# Reading a nanobody interface with an IPT/TIG domain protein

The starting design is a nanobody whose three binding loops, the CDRs, lie across a patch of strands and a neighboring loop on an IPT/TIG domain-containing protein from Gemmatimonadota. Every structure and binding effect here is a model's prediction, plausible but unmeasured.

Target (possibly one domain of the protein): MRRLGVLLLIGVLGACSDEGPVAGAGTLTATLTSPAGAEGAAVLTLFGDGLGAITAVGETEVHARTGDSSTRVVLVHPTGGSLSFAVAVADTTSPPTWVLEDVAGPDDVLRGDLSGYGVEFAR

Starting binder: QVQLVESGGGLVQAEGSLRLSCLVSGDDFRVFFQGWYRQAPGKQREFVARIFRFGFTTYADSVRGRFTISKDNSKKTLYLQMGSLQPEDTAVYYCRLSSETSYWGQGTQVTVSS

The two are predicted to dock like this:
């Protein structure tokens, strides 16, 4: 995600754009990229310093468990769709690295081949 | 050649408890999750609870707080502890193992009388 500095808008409308990377603590939105487009569930492991709260985005149900050096995340979509979550990070210019452990389609059956899958982070 | 065999169903009075078991037998296979589903008369099969590998659990809203899913990998057994049972929990309960295909048990009847 490339961002230019964004001039502050007048007032407290909360209309600020998520333009460009901003050094320091913040929240990133992670989205599973899928060649199939819609998925039912996924399991991934995140690595990074200062990983904080993991919260739901959209219709995606999220569950997380933070260990000493990694965080495990389970994503579930009730009807099949885009899988996303938000993660608090120590530095939004340094997103977590990840391992995608499992993906299952809307029928909750494992995808056998995860080539073309990934995770994208955005502010 | 994966087999799932449920047990522990029966007749119980409202507010009672039951524990269902599901014995998994067969060859090596990658497990995504194991879970319980149920089908009441005249209704479609519905999700009840599941446990993912790594131990995460999710529940249907209608059973959250009353039912607990767990597994014992050394015994290859999935459990559903059902508490505070109500007549609307009456159904055939099915064990499921999700992998590169879905495996289903034959079901065990749970009947909750008022």
């Amino acid at each position: 995600m490339r961002r230019l500095g964004v001039l502050l808008l007048i007032g407290v409308l909360g209309a600020c754009s998520d333009e460009g990377p901003v050094a320091g603590a913040g929240t990133l939105t992670a989205t599973l990229t899928s060649p199939a487009g819609a998925e039912g569930a996924a399991v991934l492991t995140l690595f990074g310093d200062g990983l904080g709260a993991i919260t739901a985005v959209g219709e995606t149900e999220v569950h997380a468990r933070t260990g000493d050096s990694s965080t495990r995340v389970v994503l579930v979509h009730p009807t099949g769709g885009s899988l996303s979550f938000a993660v608090a990070v120590a530095d939004t210019t340094s997103p977590p690295t990840w391992v995608l452990e499992d993906v299952a389609g809307p029928d909750d059956v494992l995808r056998g081949d995860l080539s073309g899958y990934g995770v994208e982070f955005a502010r | 050649q994966v087999q799932l065999v449920e047990s522990g169903g029966g007749l119980v009075q409202a507010e009672g408890s039951l524990r269902l078991s599901c014995l998994v037998s067969g060859d090596d296979f990658r497990v995504f999750f194991q879970g319980w589903y149920r089908q009441a008369p005249g209704k479609q099969r519905e999700f009840v609870a599941r446990i993912f590998r790594f131990g995460f659990t999710t529940y249907a809203d209608s059973v959250r707080g009353r039912f607990t899913i767990s597994k014992d990998n050394s015994k290859k057994t999935l459990y559903l502890q059902m508490g505070s049972l109500q007549p609307e929990d009456t159904a055939v309960y099915y064990c499921r193992l999700s992998s590169e295909t879905s495996y289903w048990g034959q079901g065990t009847q749970v009947t909750v009388s008022s």

Numbering runs sequentially along each chain, with no antibody scheme. The binder's F32, F52, F54 and F56 cover a largely nonpolar surface that includes the target's A41, V43, V74 and V76. Binder arginines R30, R50 and R53 pair with the target's acidic E101, D102 and D108, while CDR3 hydrogen-bonds to the backbone of the target loop from D107 to L110.

Mutations always refer to the binder. Each variant is compared with its parent, the best design so far.

## The CDR2 face and its surroundings

Q: F54 lies against the target's V43, R72 and E101, and its backbone hydrogen-bonds to target R65. Would F54L strengthen the grip?

A: No, the predicted grip weakens. Leucine keeps only the V43 contact. It is still hydrophobic, but probably lacks the broad, flat surface needed to span this site.

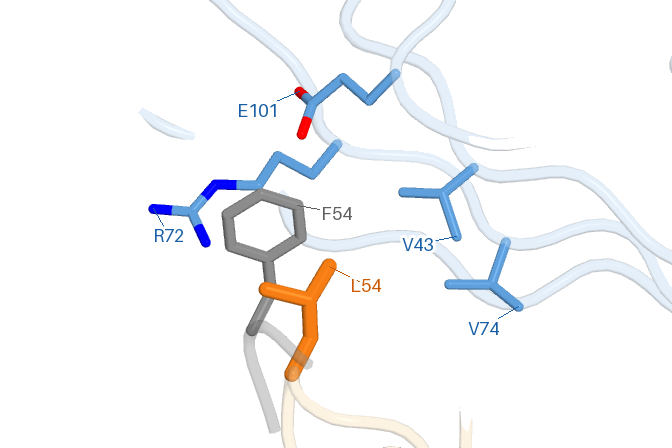
F54L beside target V43, R72, V74 and E101, with the old side chain gray, the new one orange and target residues blue. Dashes in these pictures mark polar contacts in a single prediction; the discussion ignores those that don't recur across predictions.

Q: R50 forms a salt bridge with target D108, and binder T101 grazes target V109. What is expected of R50Y/T101S?

A: Binding is likely impaired. Y50 hydrogen-bonds to D108, and S101 stays peripheral. Binder R96 gains a salt bridge to D108, while R53 loses its bridge to target E101. Removing a charge beside an aspartate may be the cost, though neither mutation is tested alone.

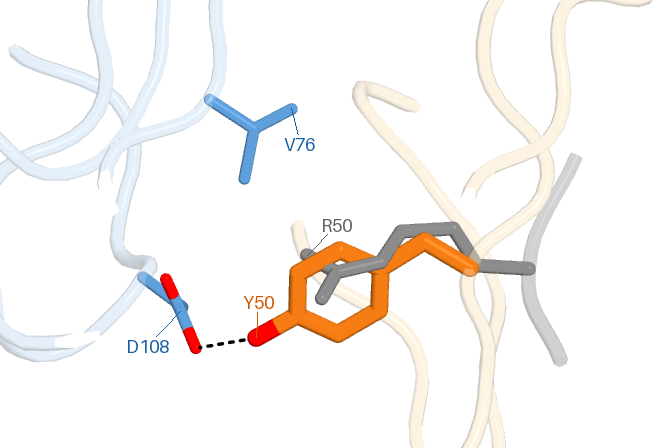
R50Y with target V76 and D108.

Q: F56 rests on the target's H63, A64, R65, R72 and V74. Does F56A gain or lose affinity?

A: It loses predicted affinity. Alanine reaches only V74, and the binder's R53 and F54 lose their links to target E101 and R65, respectively. The ring seems both to cover this surface and to steady its neighbors.

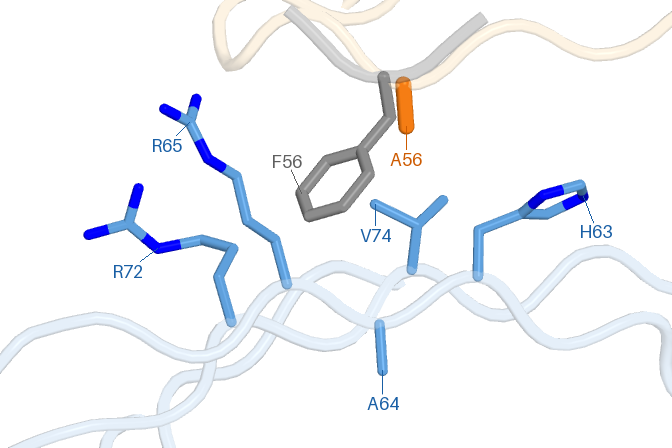
F56A with target H63, A64, R65, R72 and V74.

## Along the target's acidic residues

Q: The binder's S102 only brushes target V109. Would S102T tighten the hold?

A: No, modelled binding stays roughly where it was, and the parent is kept. Threonine skims target D107, D108 and V109, apparently too lightly to matter. The bridge from binder R53 to target E101 disappears without evident cost.

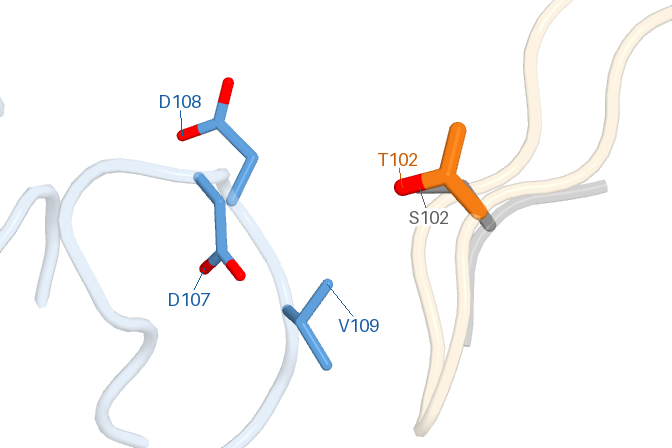
S102T with target D107, D108 and V109.

Q: F33 touches target D108, R53 pairs with target E101 and D102, and S99 shares a backbone hydrogen bond with target L110. How should F33Y/R53S/S99R fare?

A: Binding is likely much impaired, and the model finds no reliable placement. Lost charge pairing at 53 or crowding at 99 could be responsible, but the three effects cannot be separated.

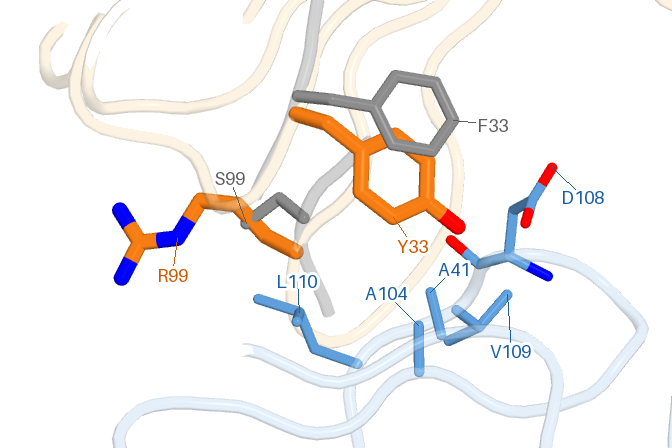
S99R and F33Y with target A41, A104, D108, V109 and L110.

## The nonpolar patch beneath CDR2

Q: F52 sits on the target's V74 and V76. Does F52L raise or lower affinity?

A: It raises predicted affinity and becomes the parent. Leucine keeps both valines and adds target H63. Binder F32 now reaches target V43, and F33 reaches A41 and V74, although R30 loses its hydrogen bond to target E101 and F56 leaves target R72. A smaller hydrophobic side chain may let the neighboring rings settle closer.

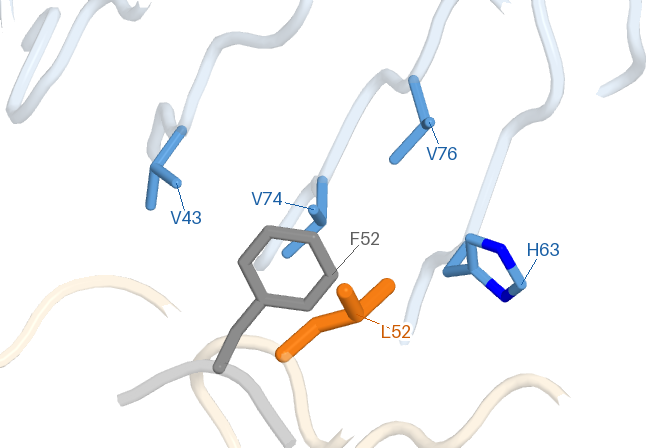
F52L with target V43, H63, V74 and V76.

Q: In this parent, F56 covers target H63, A64, R65 and V74. Would F56S strengthen binding?

A: No, predicted binding is far weaker, with no dependable pose. As with alanine, a short side chain presumably leaves the ring's footprint uncovered.

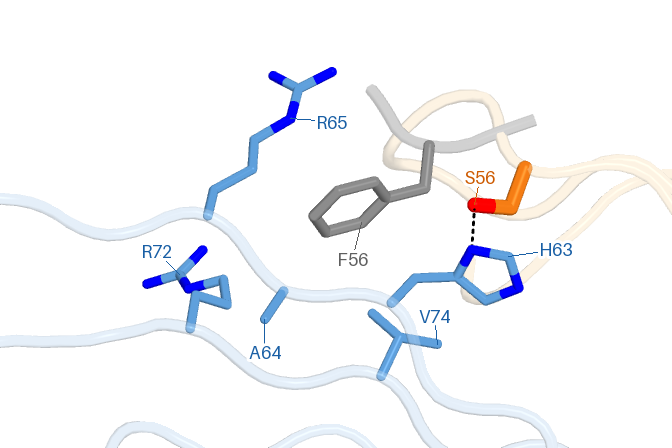
F56S with target H63, A64, R65, R72 and V74.

Q: F54 now contacts target V43, R72 and V74 and bonds to R65, with F56 alongside. R96 hydrogen-bonds to target D107's backbone and pairs with D108. What is the outlook for F54D/F56H/R96H?

A: Binding is likely far poorer, and no trustworthy complex emerges. Two nonpolar rings turn polar and a charged partner is removed, so any or all may contribute.

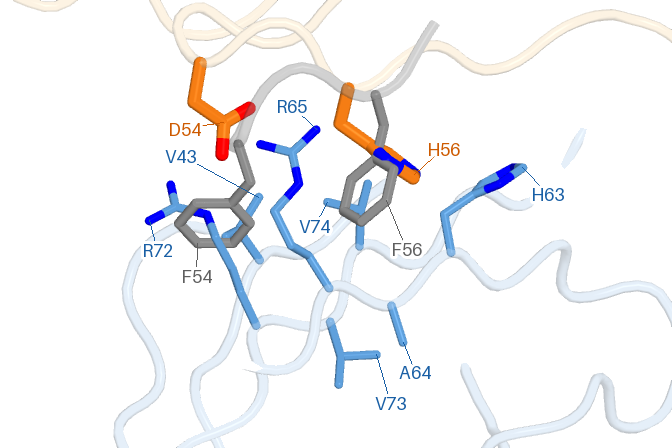
F54D and F56H with target V43, H63, A64, R65, R72 and V74.

Q: F33 spans target A41, V74, V76 and D108, F54 covers V43, R72 and V74, and S99 bonds to L110. Does F33V/F54G/S99D gain or lose affinity?

A: The predicted loss is large. Of those target residues, V33 keeps only D108. G54 and D99 retain their backbone bonds to R65 and L110, but binder R30 lets go of target D102 and L110. Backbone bonds alone seem unable to offset the lost side-chain packing.

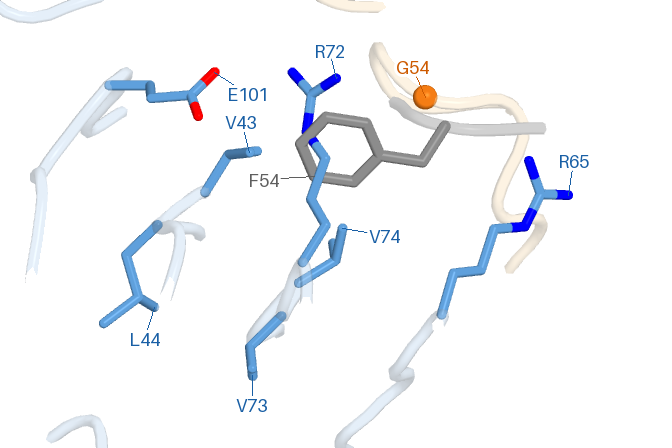
F54G with target V43, R65, R72, V74 and E101.

Q: Would F54S alone, replacing the ring over target V43, R72 and V74, improve the grip?

A: No, the modelled grip is much weaker. Serine just skims V74, the bond to target R65 is gone, and binder R30 again leaves D102 and L110. Together with F54L, this suggests that the site needs a large ring.

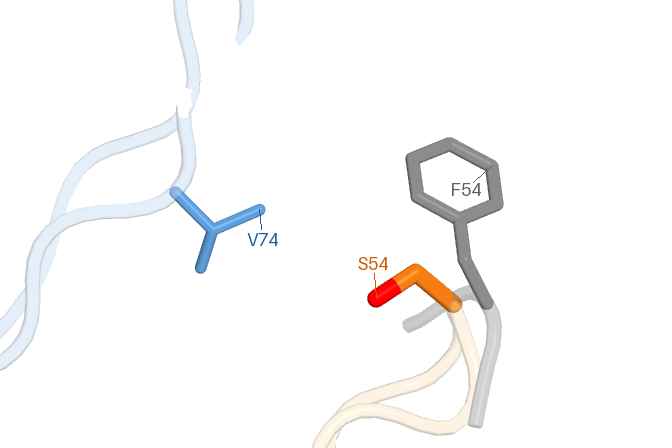
F54S near target V74, with the old binder laid onto the new pose.

## Around the target's L110

Q: S99 meets target L110 through a backbone-to-backbone hydrogen bond. What outcome is expected for S99V?

A: Binding is likely much impaired, even though that bond survives. Binder R30 loses target L110, and F33 loses V74. These modest changes do not explain so large a drop, though branched valine may suit the loop's shape poorly.

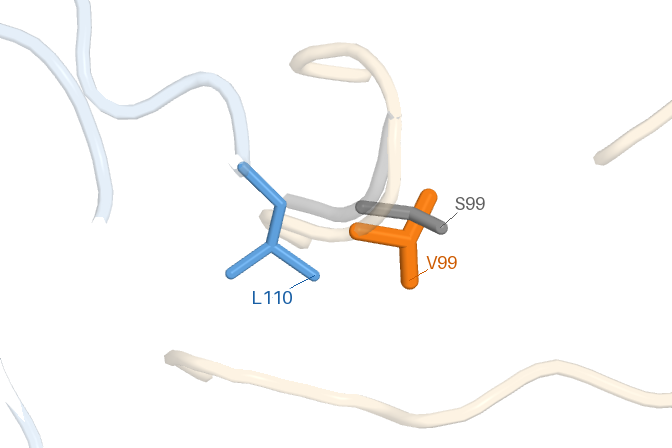
S99V with target L110.

Q: F32 contacts target A41, V43, D102, A104 and L110, while E100 grazes V109 and L110. Does F32P/E100D shift affinity?

A: Predicted affinity is about unchanged, so the parent stays. Proline keeps D102 and L110, and D100 remains marginal. Binder F33 spreads onto target V43, D102 and A104, perhaps making up for the missing ring and for R30's lost contacts with D102 and L110.

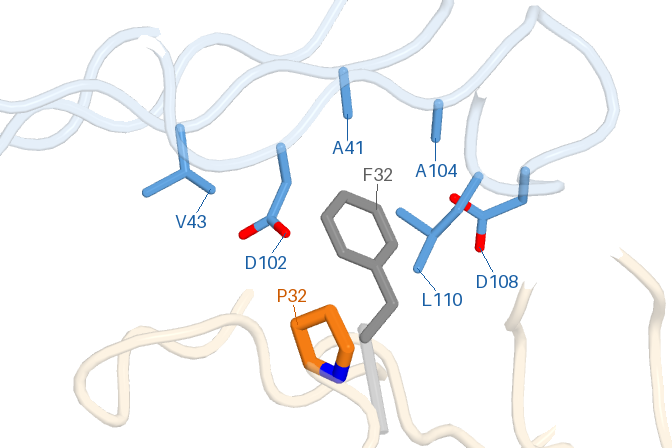
F32P with target A41, V43, D102, A104, D108 and L110.

Q: With F32 on that same patch and R50 paired to target D108, would F32R/R50Q grip harder?

A: No, predicted binding falls sharply and the binder cannot be placed with confidence. Arginine may fit poorly among the nonpolar residues, and glutamine cannot form a salt bridge. Either could account for the result.

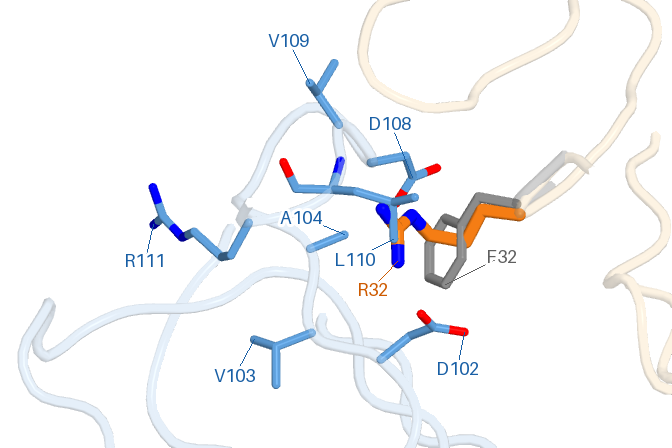
F32R with target D102, A104, D108 and L110, the variant laid onto the earlier design's pose.

## Where polar and nonpolar contacts meet

Q: R30 engages target D102 and L110, L52 touches H63, V74 and V76, and R53 lies on V43 while pairing with E101 and D102. What is expected of R30Q/L52F/R53L?

A: Binding is likely far poorer, with no credible pose. The mutations undo the earlier gain at 52 and remove both positive partners of target D102. Since F52 is compatible with the starting pose, the lost charges are the stronger suspects.

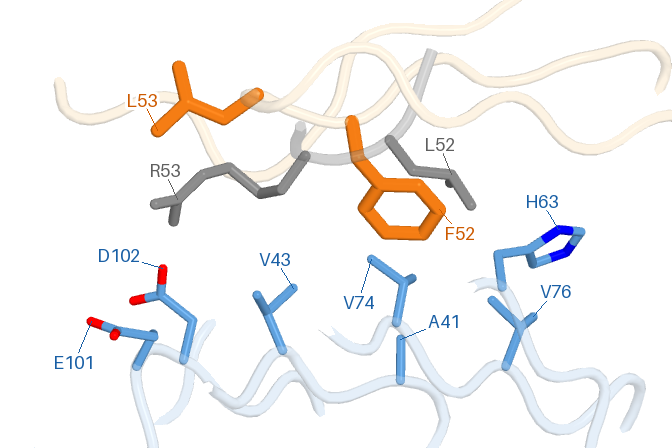
L52F and R53L with target V43, H63, V74, V76, E101 and D102.

Q: F54 and F56 together cover target V43, H63, A64, R65, R72 and V74, and E100 hardly reaches V109 and L110. Does F54H/F56Y/E100L gain or lose affinity?

A: It loses a great deal of predicted affinity. H54 keeps V43 and R72 but drops V74 and the R65 bond, while Y56 keeps only H63 and V74. L100 settles against L110, but binder L52 loses H63 and V74. The more polar rings may seat CDR2 badly, though no mutation is isolated.

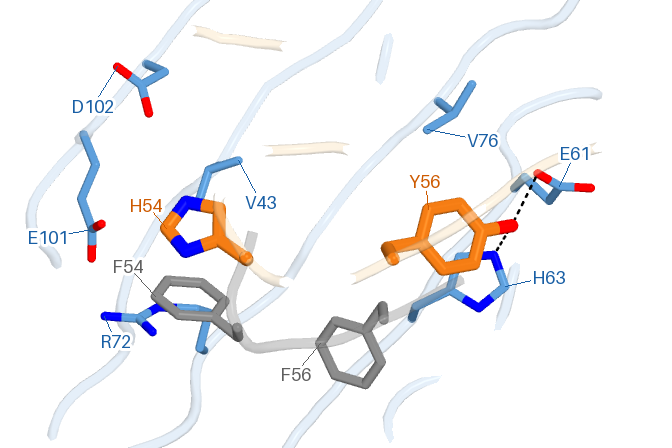
F54H and F56Y with target V43, E61, H63, R72 and V76.

## The flanks and the central patch

Q: T58 lightly touches target H63, and E100 brushes V109 and L110. Would T58S/E100Y strengthen the grip?

A: Yes, predicted binding strengthens, and this variant becomes the parent. S58 hydrogen-bonds to target E61, and Y100 lies against target L110 and G112. Both edges gain contact, and Y100 also removes a negative charge near an acidic loop. Either mutation may carry the gain.

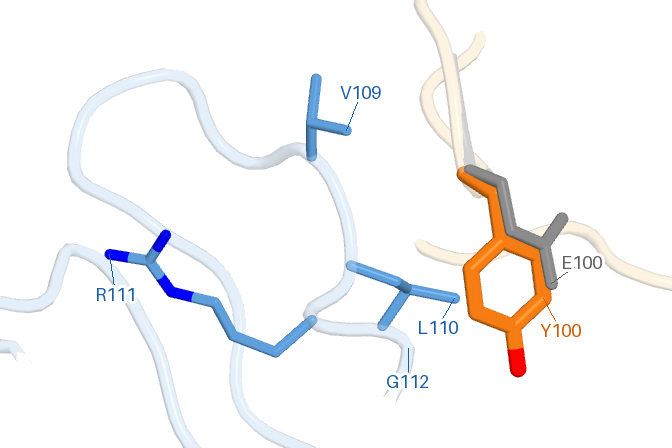
E100Y with target V109, L110, R111 and G112.

Q: F32 covers target A41, V43, D102, A104 and L110, F54 covers V43, R72 and V74 and bonds to R65, and T57 grazes H63. What is expected of F32L/F54Y/T57L?

A: Binding is likely improved, and all three mutations are kept. L32 contacts A41, D108 and L110, Y54 preserves the phenylalanine's contacts, and L57 stays peripheral. Binder R30 adds packing against target D102, while F33 loses A41 and V76 and R53 loses E101. The contacts do not clearly explain the gain or assign it to one mutation.

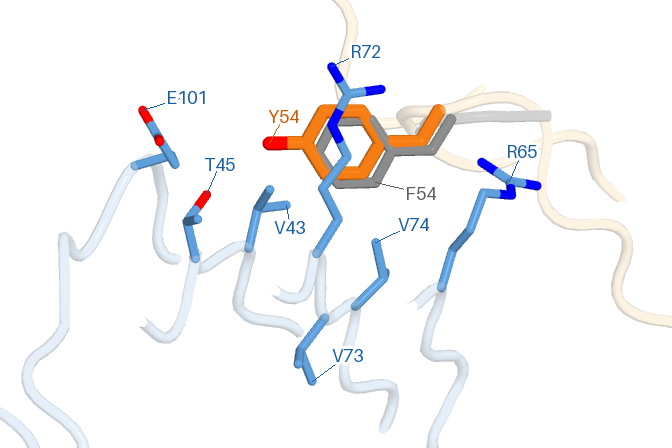
F54Y with target V43, T45, R65, R72, V74 and E101.

## What the target wants

The best design carries F32L/F52L/F54Y/T57L/T58S/E100Y. It has a confidently modelled interface and is predicted to bind far better than the start.

Its sequence is: QVQLVESGGGLVQAEGSLRLSCLVSGDDFRVLFQGWYRQAPGKQREFVARILRYGFLSYADSVRGRFTISKDNSKKTLYLQMGSLQPEDTAVYYCRLSSYTSYWGQGTQVTVSS

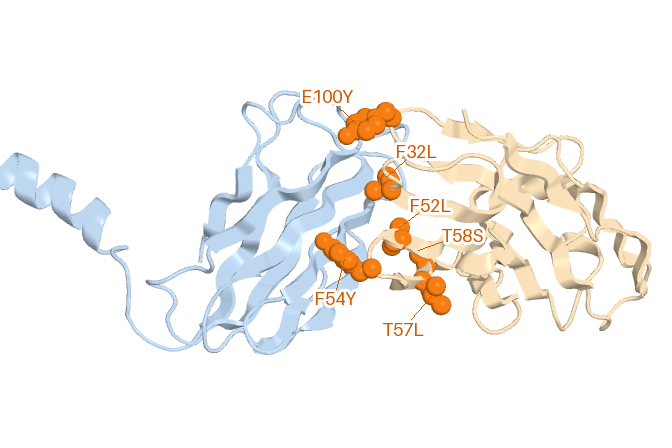
The whole final complex, with the target pale blue, the binder pale orange and side chains that differ from the start as orange spheres.

The predictions favor a hydrophobic CDR2 over the target's V43, H63, R72 and V74: leucine at binder position 52, phenylalanine or tyrosine at 54, and phenylalanine at 56. Single mutations support L52 and the need for bulk at 54 and 56. Position 32 is more forgiving, accepting leucine or proline in combination with other mutations.

Around that core, they favor keeping binder R30 and R53 at target D102, and R50 at D108, although this evidence comes from combined mutations. Pairing with target E101 appears dispensable. Binder R96, S98 and S99 hold the target loop's backbone, with serine preferred at 99. S58 and Y100, favored as a pair, extend the interface to target E61 and G112.

The predictions argue against shrinking the rings at 54 or 56, placing valine at 99, or stripping positive charge from the residues facing the target's aspartates.